Editing a nanobody against an mRNA interferase

Target, an mRNA interferase from the Terrabacteria group: MSAARPLLRRGHIVLVDLDPTVGSEAAKTRPAIVVGNNTANAAASRSERGVITVVPLTSNTGRVHEFQVLVTARESGLPRDSKAQAEQVRTVAVSRVTSVVGWLGAEQMGAVDDALRLHLAL

Starting nanobody, numbered sequentially rather than by an antibody scheme: QVQLQESGGGLVQPGGSLRLSCAASGFTFSNYNMSWVRQAPGEGREWVSYINADGDNTYYADSVKGRFTIARDNVKNTLYLLMDSLKSDDTAVYYCARVPYISSSGEYPNGKVVWGQGTQVTVSS

Modelled complex:
């Protein structure tokens, strides 16, 4: 049971450690959306040293900038509304992923794609 | 102590149906989102379906949409997976999983999934 890593797909919302602890601080996990292509995601899930590409989520939804996407609790399966911060797109080691906790459908992933294109000038 | 116990697996022919059950104890079941996860031989764990705490929001992996139904009974503290039109590709160990709790501040103070023991489903002619 505990040996296998999750099969990760675009649109999964995963818990990852995005802010490594300093000193004796407790580890913190944050939700993030998997945005890499599924071929790469499958390869990463089979590797002990694989990486995936994610967009972090925050519950601070007071300002939603043009590079960001509001994601409602209903759309994500998360217990609270969140904001996808495409400007903070990053890679993480698959080993930092502890669970899949939600998902986005095609419409919301389209919005995330648009935010990424805008941020990255593509 | 938190426990999840799956049952209802078995051998079934292609096109058949099964109902999996997951009995939950040791926590307030109605406060947690729940999921079904499967692991086929030689594969990683695939998140198959999710259901929110109230039972009114569900998600299905594309591989099972239209064939599987997730449900919960918050009075009996039981999670279900109704599987129809089973295919050989559905052969796997199926696990009940408790989705980690998120705090009101948006943090996951316990970021670990709680797993059951699993129940084997084998689809074979």
């Amino acid at each position: 049971m505990s040996a296998a890593r999750p099969l990760l797909r675009r649109g999964h919302i995963v818990l990852v450690d995005l802010d490594p602890t300093v000193g004796s601080e407790a580890a913190k996990t944050r939700p993030a959306i998997v945005v890499g292509n599924n071929t790469a995601n499958a390869a990463a899930s089979r590797s002990e040293r694989g990486v995936i590409t994610v967009v972090p989520l925050t519950s601070n939804t007071g300002r939603v900038h043009e590079f960001q996407v509001l994601v409602t609790a209903r759309e994500s399966g998360l217990p609270r509304d969140s904001k996808a911060q495409a400007e903070q797109v990053r890679t993480v080691a698959v080993s930092r992923v502890t669970s899949v906790v939600g998902w986005l459908g095609a419409e919301q992933m389209g919005a995330v794609d648009d935010a990424l294109r805008l941020h990255l000038a593509l | 102590q938190v426990q999840l116990q799956e049952s209802g697996g078995g051998l079934v022919q292609p096109g058949g149906s099964l109902r999996l059950s997951c009995a939950a104890s040791g926590f307030t079941f109605s406060n947690y989102n729940m999921s079904w996860v499967r692991q086929a031989p030689g594969e990683g764990r695939e998140w198959v379906s999710y259901i929110n705490a109230d039972g009114d929001n569900t998600y299905y992996a594309d591989s099972v949409k239209g064939r599987f139904t997730i449900a919960r009974d918050n009075v009996k503290n039981t999670l279900y997976l109704l599987m129809d039109s089973l295919k050989s590709d559905d052969t796997a160990v199926y696990y009940c999983a408790r989705v980690p709790y998120i705090s009101s501040s948006g943090e996951y103070p316990n970021g670990k999934v709680v797993w059951g023991q699993g129940t084997q489903v084998t689809v074979s002619s």

All structures and binding outcomes here are computed predictions, not laboratory measurements.

1. Binder P100, in CDR3, rests against target L15. Should P100N go into the affinity-maturation round? Prediction: No; it seems to undermine binding. The mutant has no reliable placement on the target. Proline's nonpolar ring or backbone rigidity may matter here. The starting design remains the parent.

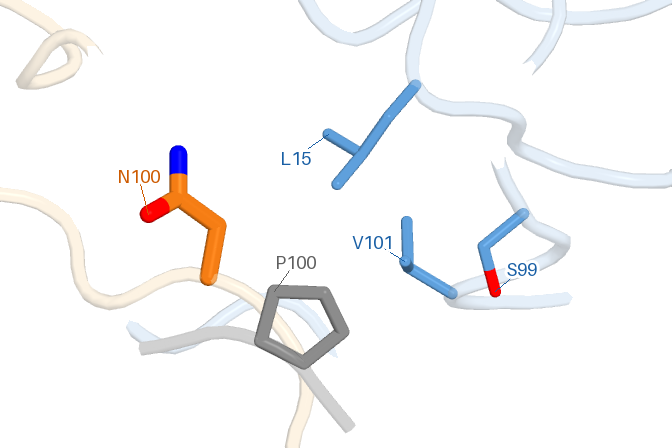
P100N near target L15, S99 and V101, with the old side chain gray, the new one orange and target residues blue. Each close-up shows one of several predicted models, with close polar atoms joined by dashes; only those that persist from model to model count as bonds in the text.

2. Binder N33, in CDR1, hydrogen-bonds to the target's G77 backbone, while binder Y59, in CDR2, lies against target W103. Is binding better after N33S+Y59D, or not? Prediction: It is worse, so the parent stays. No dependable pose emerges. Shortening a hydrogen-bonding side chain or trading an aromatic ring for a negative charge could each be responsible.

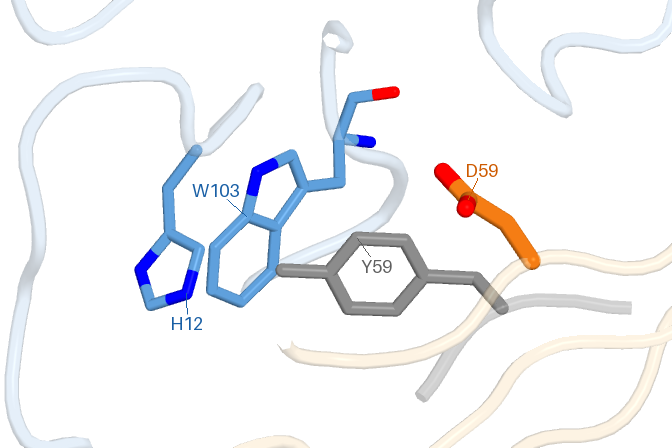
Y59D beside target H12 and W103.

3. Binder Y50, in CDR2, contacts target V101 and W103, and binder P100 meets target L15. Is binding worse or better with Y50F+P100K? Prediction: Worse, and neither edit is kept. The pose is uncertain, and the lost hydroxyl cannot be judged apart from the lysine introduced near a nonpolar surface.

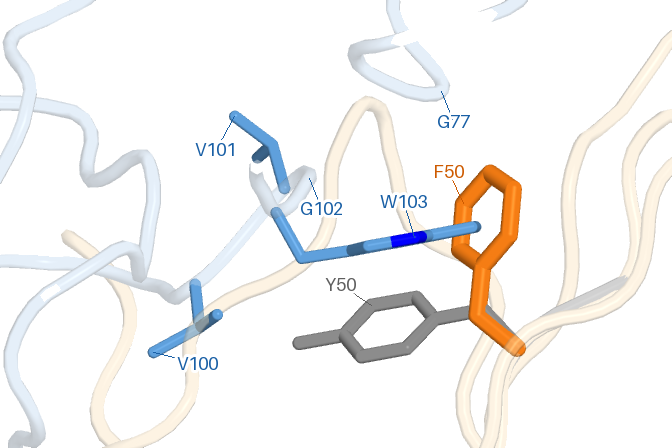
Y50F laid onto the parent's pose, with target G77, V100, V101, G102 and W103.

4. In CDR3, P100 touches target L15 and V113 touches target S99. If we introduce P100N+V113L, should we expect the binder to improve? Prediction: No, expect a decline. As with P100N alone, the binder cannot be placed reliably, so leucine apparently offers no rescue. Both edits are dropped.

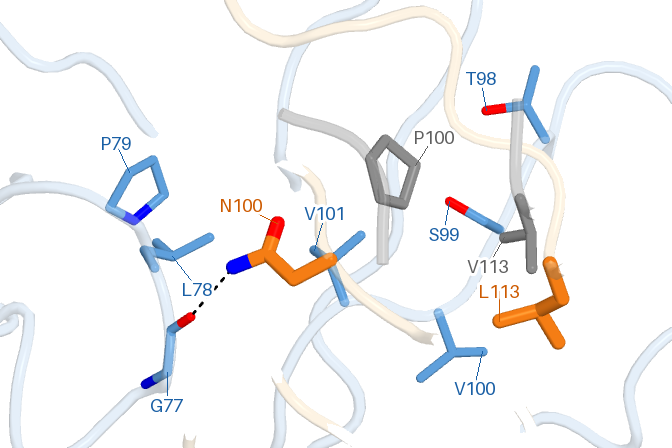
P100N+V113L with target G77 to P79 and T98 to V101.

5. Binder Y59 leans on target W103. With Y59W, does the binder become less sticky toward the target? Prediction: No, about equally sticky. Tryptophan keeps that contact, and binder E46 now meets target L7. A larger ring seems to add little, and the parent keeps tyrosine.

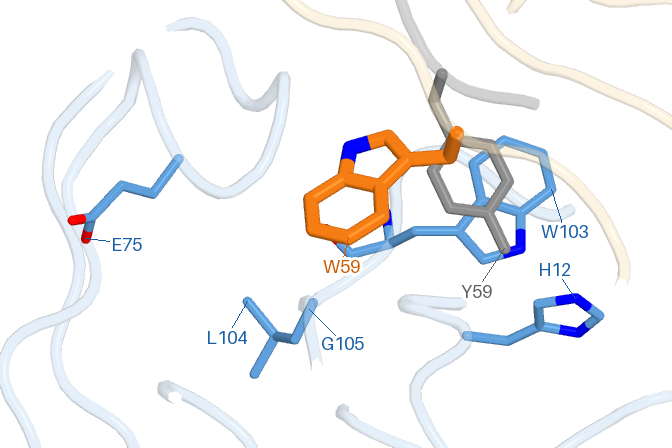
Y59W among target H12, E75, W103, L104 and G105.

6. The parent's Y59 still sits against target W103. What is the binding outcome of Y59R? Prediction: Greatly improved binding, and this mutant becomes the parent. Arginine hydrogen-bonds to the target's W103 backbone and lies along W103, L104 and G105. Its reach and hydrogen-donating tip probably suit this stretch, outweighing the contacts lost between binder Y50 and target V101 and between binder P100 and target L15.

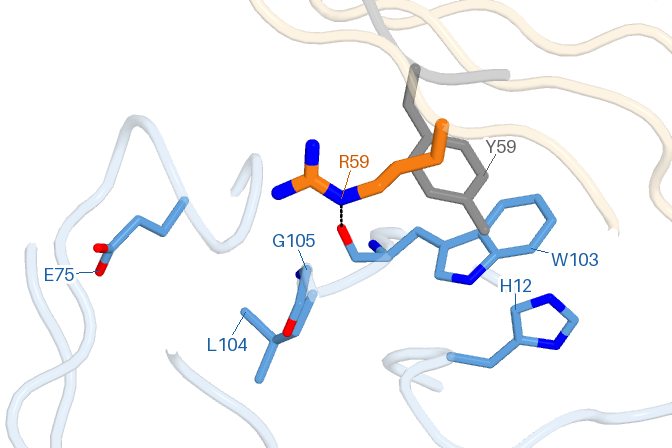
Y59R among target H12, E75, W103, L104 and G105.

7. Binder R59 engages target W103 through G105, while S105 in CDR3 has no lasting contact. Should R59L+S105L go into the maturation round? Prediction: No; the pair seems to weaken binding. The pose shifts, binder L59 retains only packing against target W103, and binder L105 grazes target S59. Binder Y50 moves from target G102 and W103 to G77. Losing arginine's reach is a plausible cause.

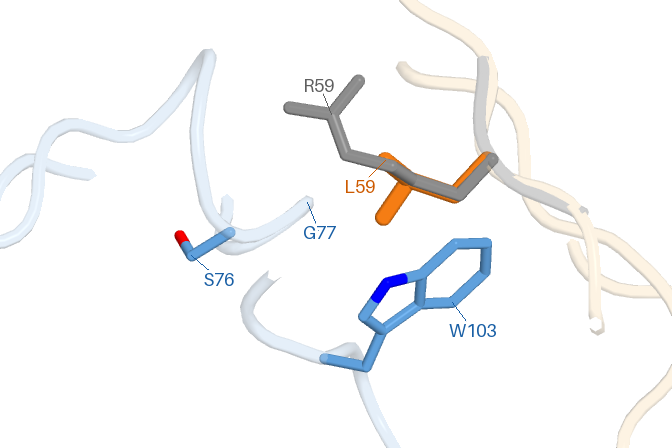
R59L near target S76, G77 and W103, with the parent laid onto the new pose.

8. Binder P109, in CDR3, makes no steady contact with the target. Is binding better after P109S, or not? Prediction: Not better; essentially unchanged. Serine finds no partner either, which may be why the swap matters little. The parent keeps proline.

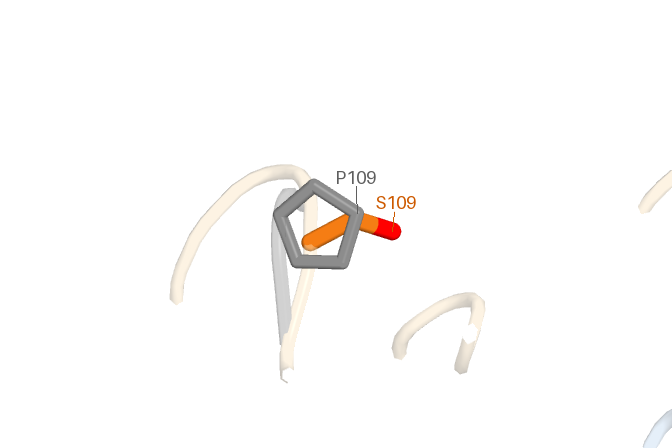
P109S, with no target residue near enough to draw.

9. Binder R59 bonds to the target's W103 backbone and runs along W103 to G105. Is binding worse or better with R59L alone? Prediction: Much worse, so arginine stays. Leucine still touches target W103 but loses the hydrogen bond and both neighboring residues. A short nonpolar side chain seems a poor match for this backbone site.

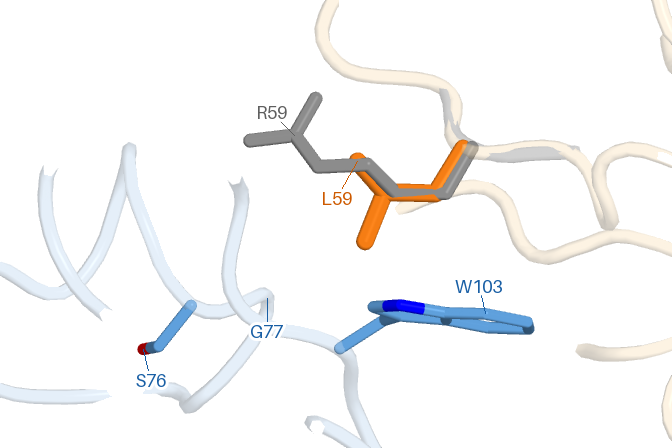
R59L near target S76, G77 and W103, with the parent superimposed on the new pose.

10. Binder S103, in CDR3, only brushes target P79. If we introduce S103F, should we expect the binder to improve? Prediction: Yes, improvement expected, and this mutant becomes the parent. Aromatic rings often pair well with proline, but phenylalanine also only brushes P79, so the contacts do not explain the gain.

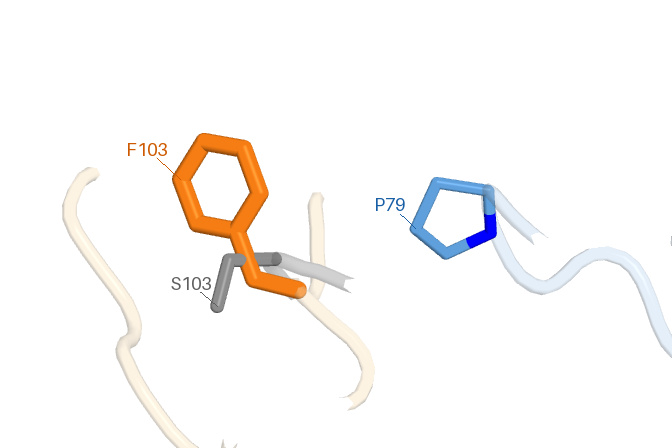
S103F beside target P79.

11. Binder P109 still lacks a stable target partner. With P109S in this parent, does the binder become less sticky? Prediction: No, about equally sticky. Serine grazes target T29, and binder W47 trades target P6 for H12. These changes appear to amount to little, and the edit is not kept.

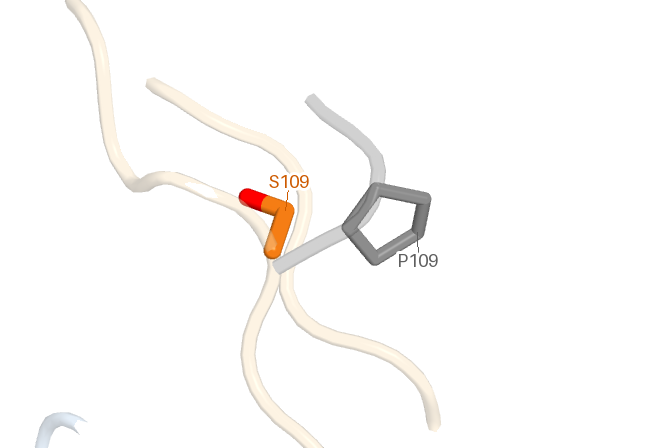
P109S with the parent laid onto the new pose and no target residue within drawing range.

12. Binder S105 has no steady contact, and binder V113 lightly touches target S99. What is the binding outcome of S105G+V113T? Prediction: Improved binding, and both edits join the parent. Neither position changes its contacts, though binder W47 gains target H12. Glycine may let the loop settle, or threonine may suit a polar neighbor, but neither edit can be credited alone.

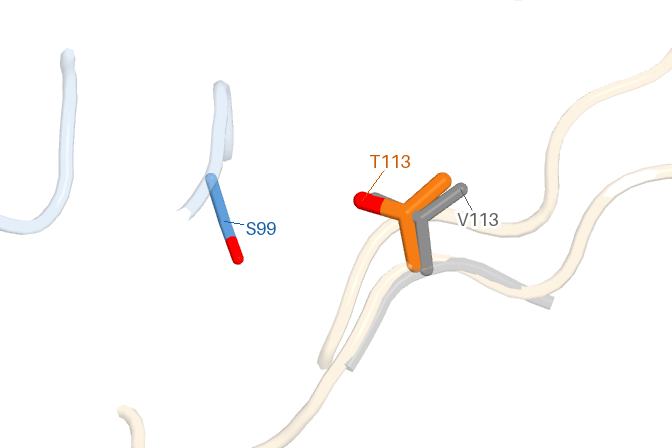
V113T beside target S99.

13. In the current parent, P109 presses against target L15 and L78. Should P109S go into the maturation round? Prediction: Yes; it seems to boost binding, and the mutant becomes the parent. Serine only skims target L15 and T29, but binder F103 settles onto target P79 and R80, and binder R59 gains a hydrogen bond to the target's E75 backbone. Since this edit is neutral in earlier parents, removing proline may free the loop usefully only alongside S105G+V113T.

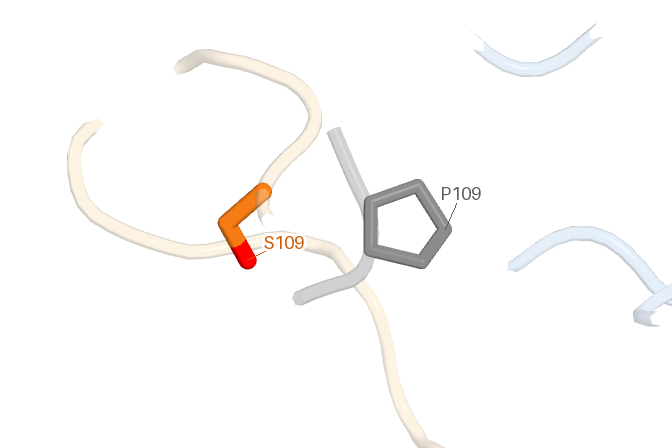
P109S with the parent superimposed on the new pose and no target residue close enough to show.

14. Binder N33 bonds to the target's G77 backbone. Y108, in CDR3, contacts target P31, S59, L78 and P79 and hydrogen-bonds to target S82 and the R80 backbone. Is binding better after N33R+Y108N, or not? Prediction: It is worse, so the parent stays. Binder R33 bonds to the target's V101 backbone instead, N108 holds nothing steadily, and binder D56 loses its salt bridge to target R74. Losing tyrosine's network is the likely cost, though the edits are not separated.

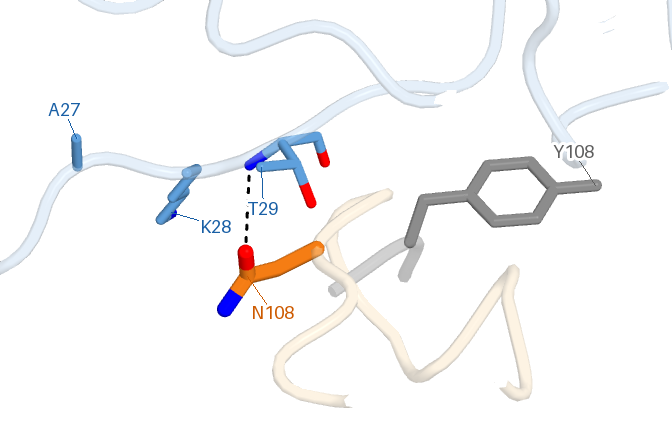
Y108N near target A27, K28 and T29, with the parent laid onto the new pose.

15. Binder F103 lies against target P79 and R80. Is binding worse or better with F103S? Prediction: Worse, so phenylalanine stays. Serine scarcely reaches target P79, binder Y101 and Y108 lose their packing there, and binder R59 loses its bond to target E75. The ring probably helps seat the surrounding loop.

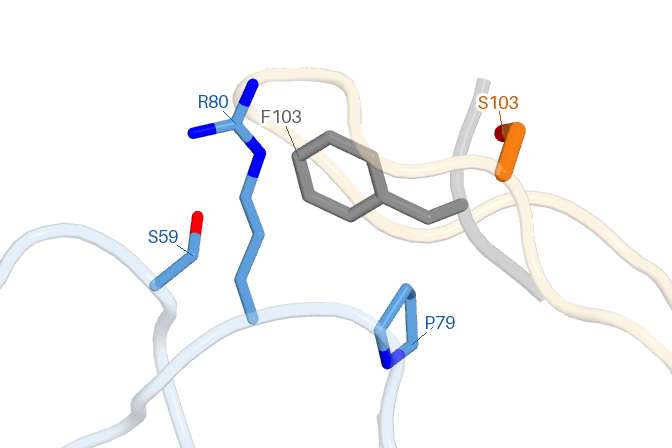
F103S with target S59, P79 and R80.

16. Binder I102, in CDR3, nestles among target L15, P79 and V101, while binder F103 covers target P79 and R80. If we introduce I102M+F103D, should we expect improvement? Prediction: No, expect a steep decline. Methionine keeps only target P79, and aspartate has no lasting contact. A new salt bridge from binder E43 to target R46 apparently cannot repay the lost nonpolar packing. Either edit may contribute, and both are dropped.

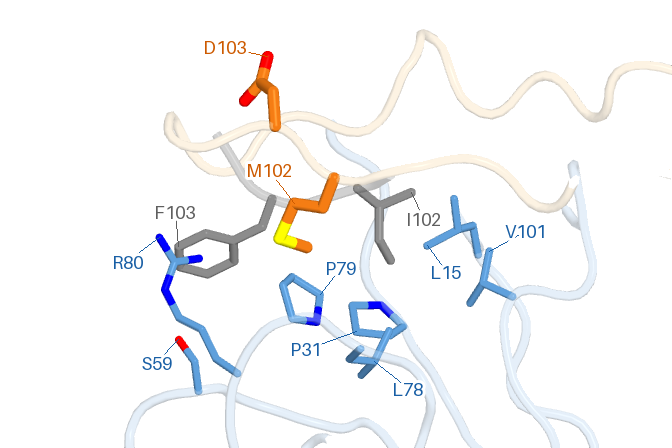
I102M+F103D with target L15, P31, S59, L78, P79, R80 and V101.

17. Binder R59 bonds to the target's E75 and W103 backbones and touches W103 and L104; binder I102 meets target L15, P79 and V101. With R59Y+I102L, does the binder become less sticky? Prediction: Yes, less sticky, so the parent stays. Tyrosine preserves the hydrogen bonds but loses target L104, while leucine loses target P79. Packing at either site may therefore account for the decline.

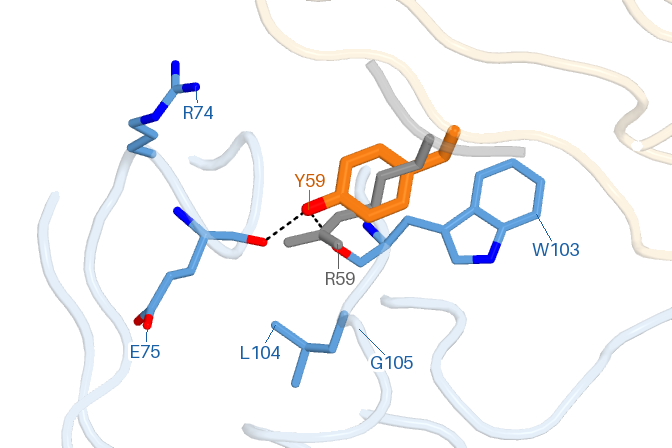
R59Y with target R74, E75, W103, L104 and G105.

18. Binder F103 rests on target P79 and R80. What is the binding outcome of F103L? Prediction: Severely impaired binding, and the edit is dropped. Leucine hardly reaches target P79, and binder R59, Y101 and I102 lose their hold on target E75, P79 and V101, respectively. Hydrophobicity alone seems insufficient; the flat ring's shape probably matters.

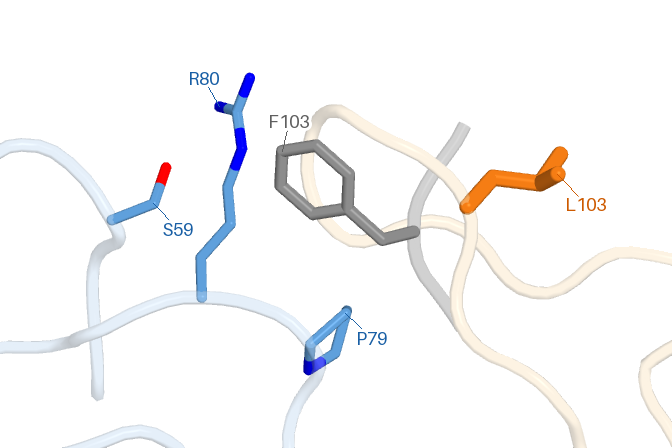
F103L with target S59, P79 and R80.

The best design overall is mutant 13, carrying Y59R+S103F+S105G+P109S+V113T. It has a confidently modelled interface and is predicted to bind far better than the starting nanobody.

Its sequence: QVQLQESGGGLVQPGGSLRLSCAASGFTFSNYNMSWVRQAPGEGREWVSYINADGDNTRYADSVKGRFTIARDNVKNTLYLLMDSLKSDDTAVYYCARVPYIFSGGEYSNGKTVWGQGTQVTVSS

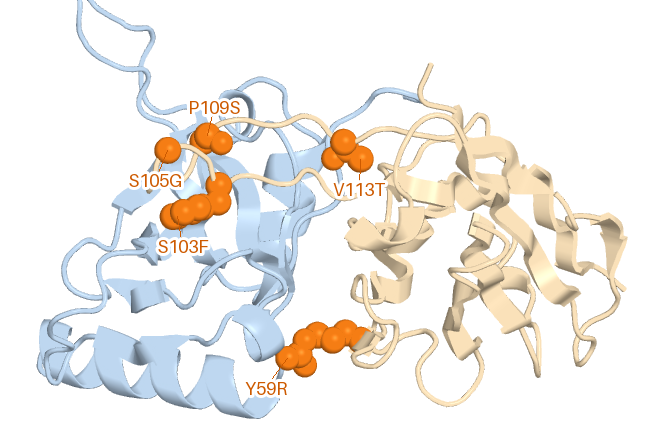
The final complex, with the target pale blue, the binder pale orange and side chains that differ from the start as orange spheres.

The predictions favor a binder that grips two patches. Around the target's W103 strand, they favor arginine at binder position 59, long enough to reach target L104 while donating hydrogen bonds to backbone. Binder W47, Y50 and V99 also pack against target W103, and binder D56 pairs with target R74 nearby.

Around target L15 and the P79 loop, they favor an aromatic ring at binder position 103 and retention of P100. Evidence from paired edits also supports branched, nonpolar I102 and a tyrosine at 108 that both packs and hydrogen-bonds. S105G+V113T is favored as a pair, and P109S only once that pair is present.

The predictions argue against leucine at binder positions 59 or 103, serine at 103 and asparagine at 100. Aspartate at 59 or 103 and lysine at 100 also look unpromising, although each appears only alongside another edit.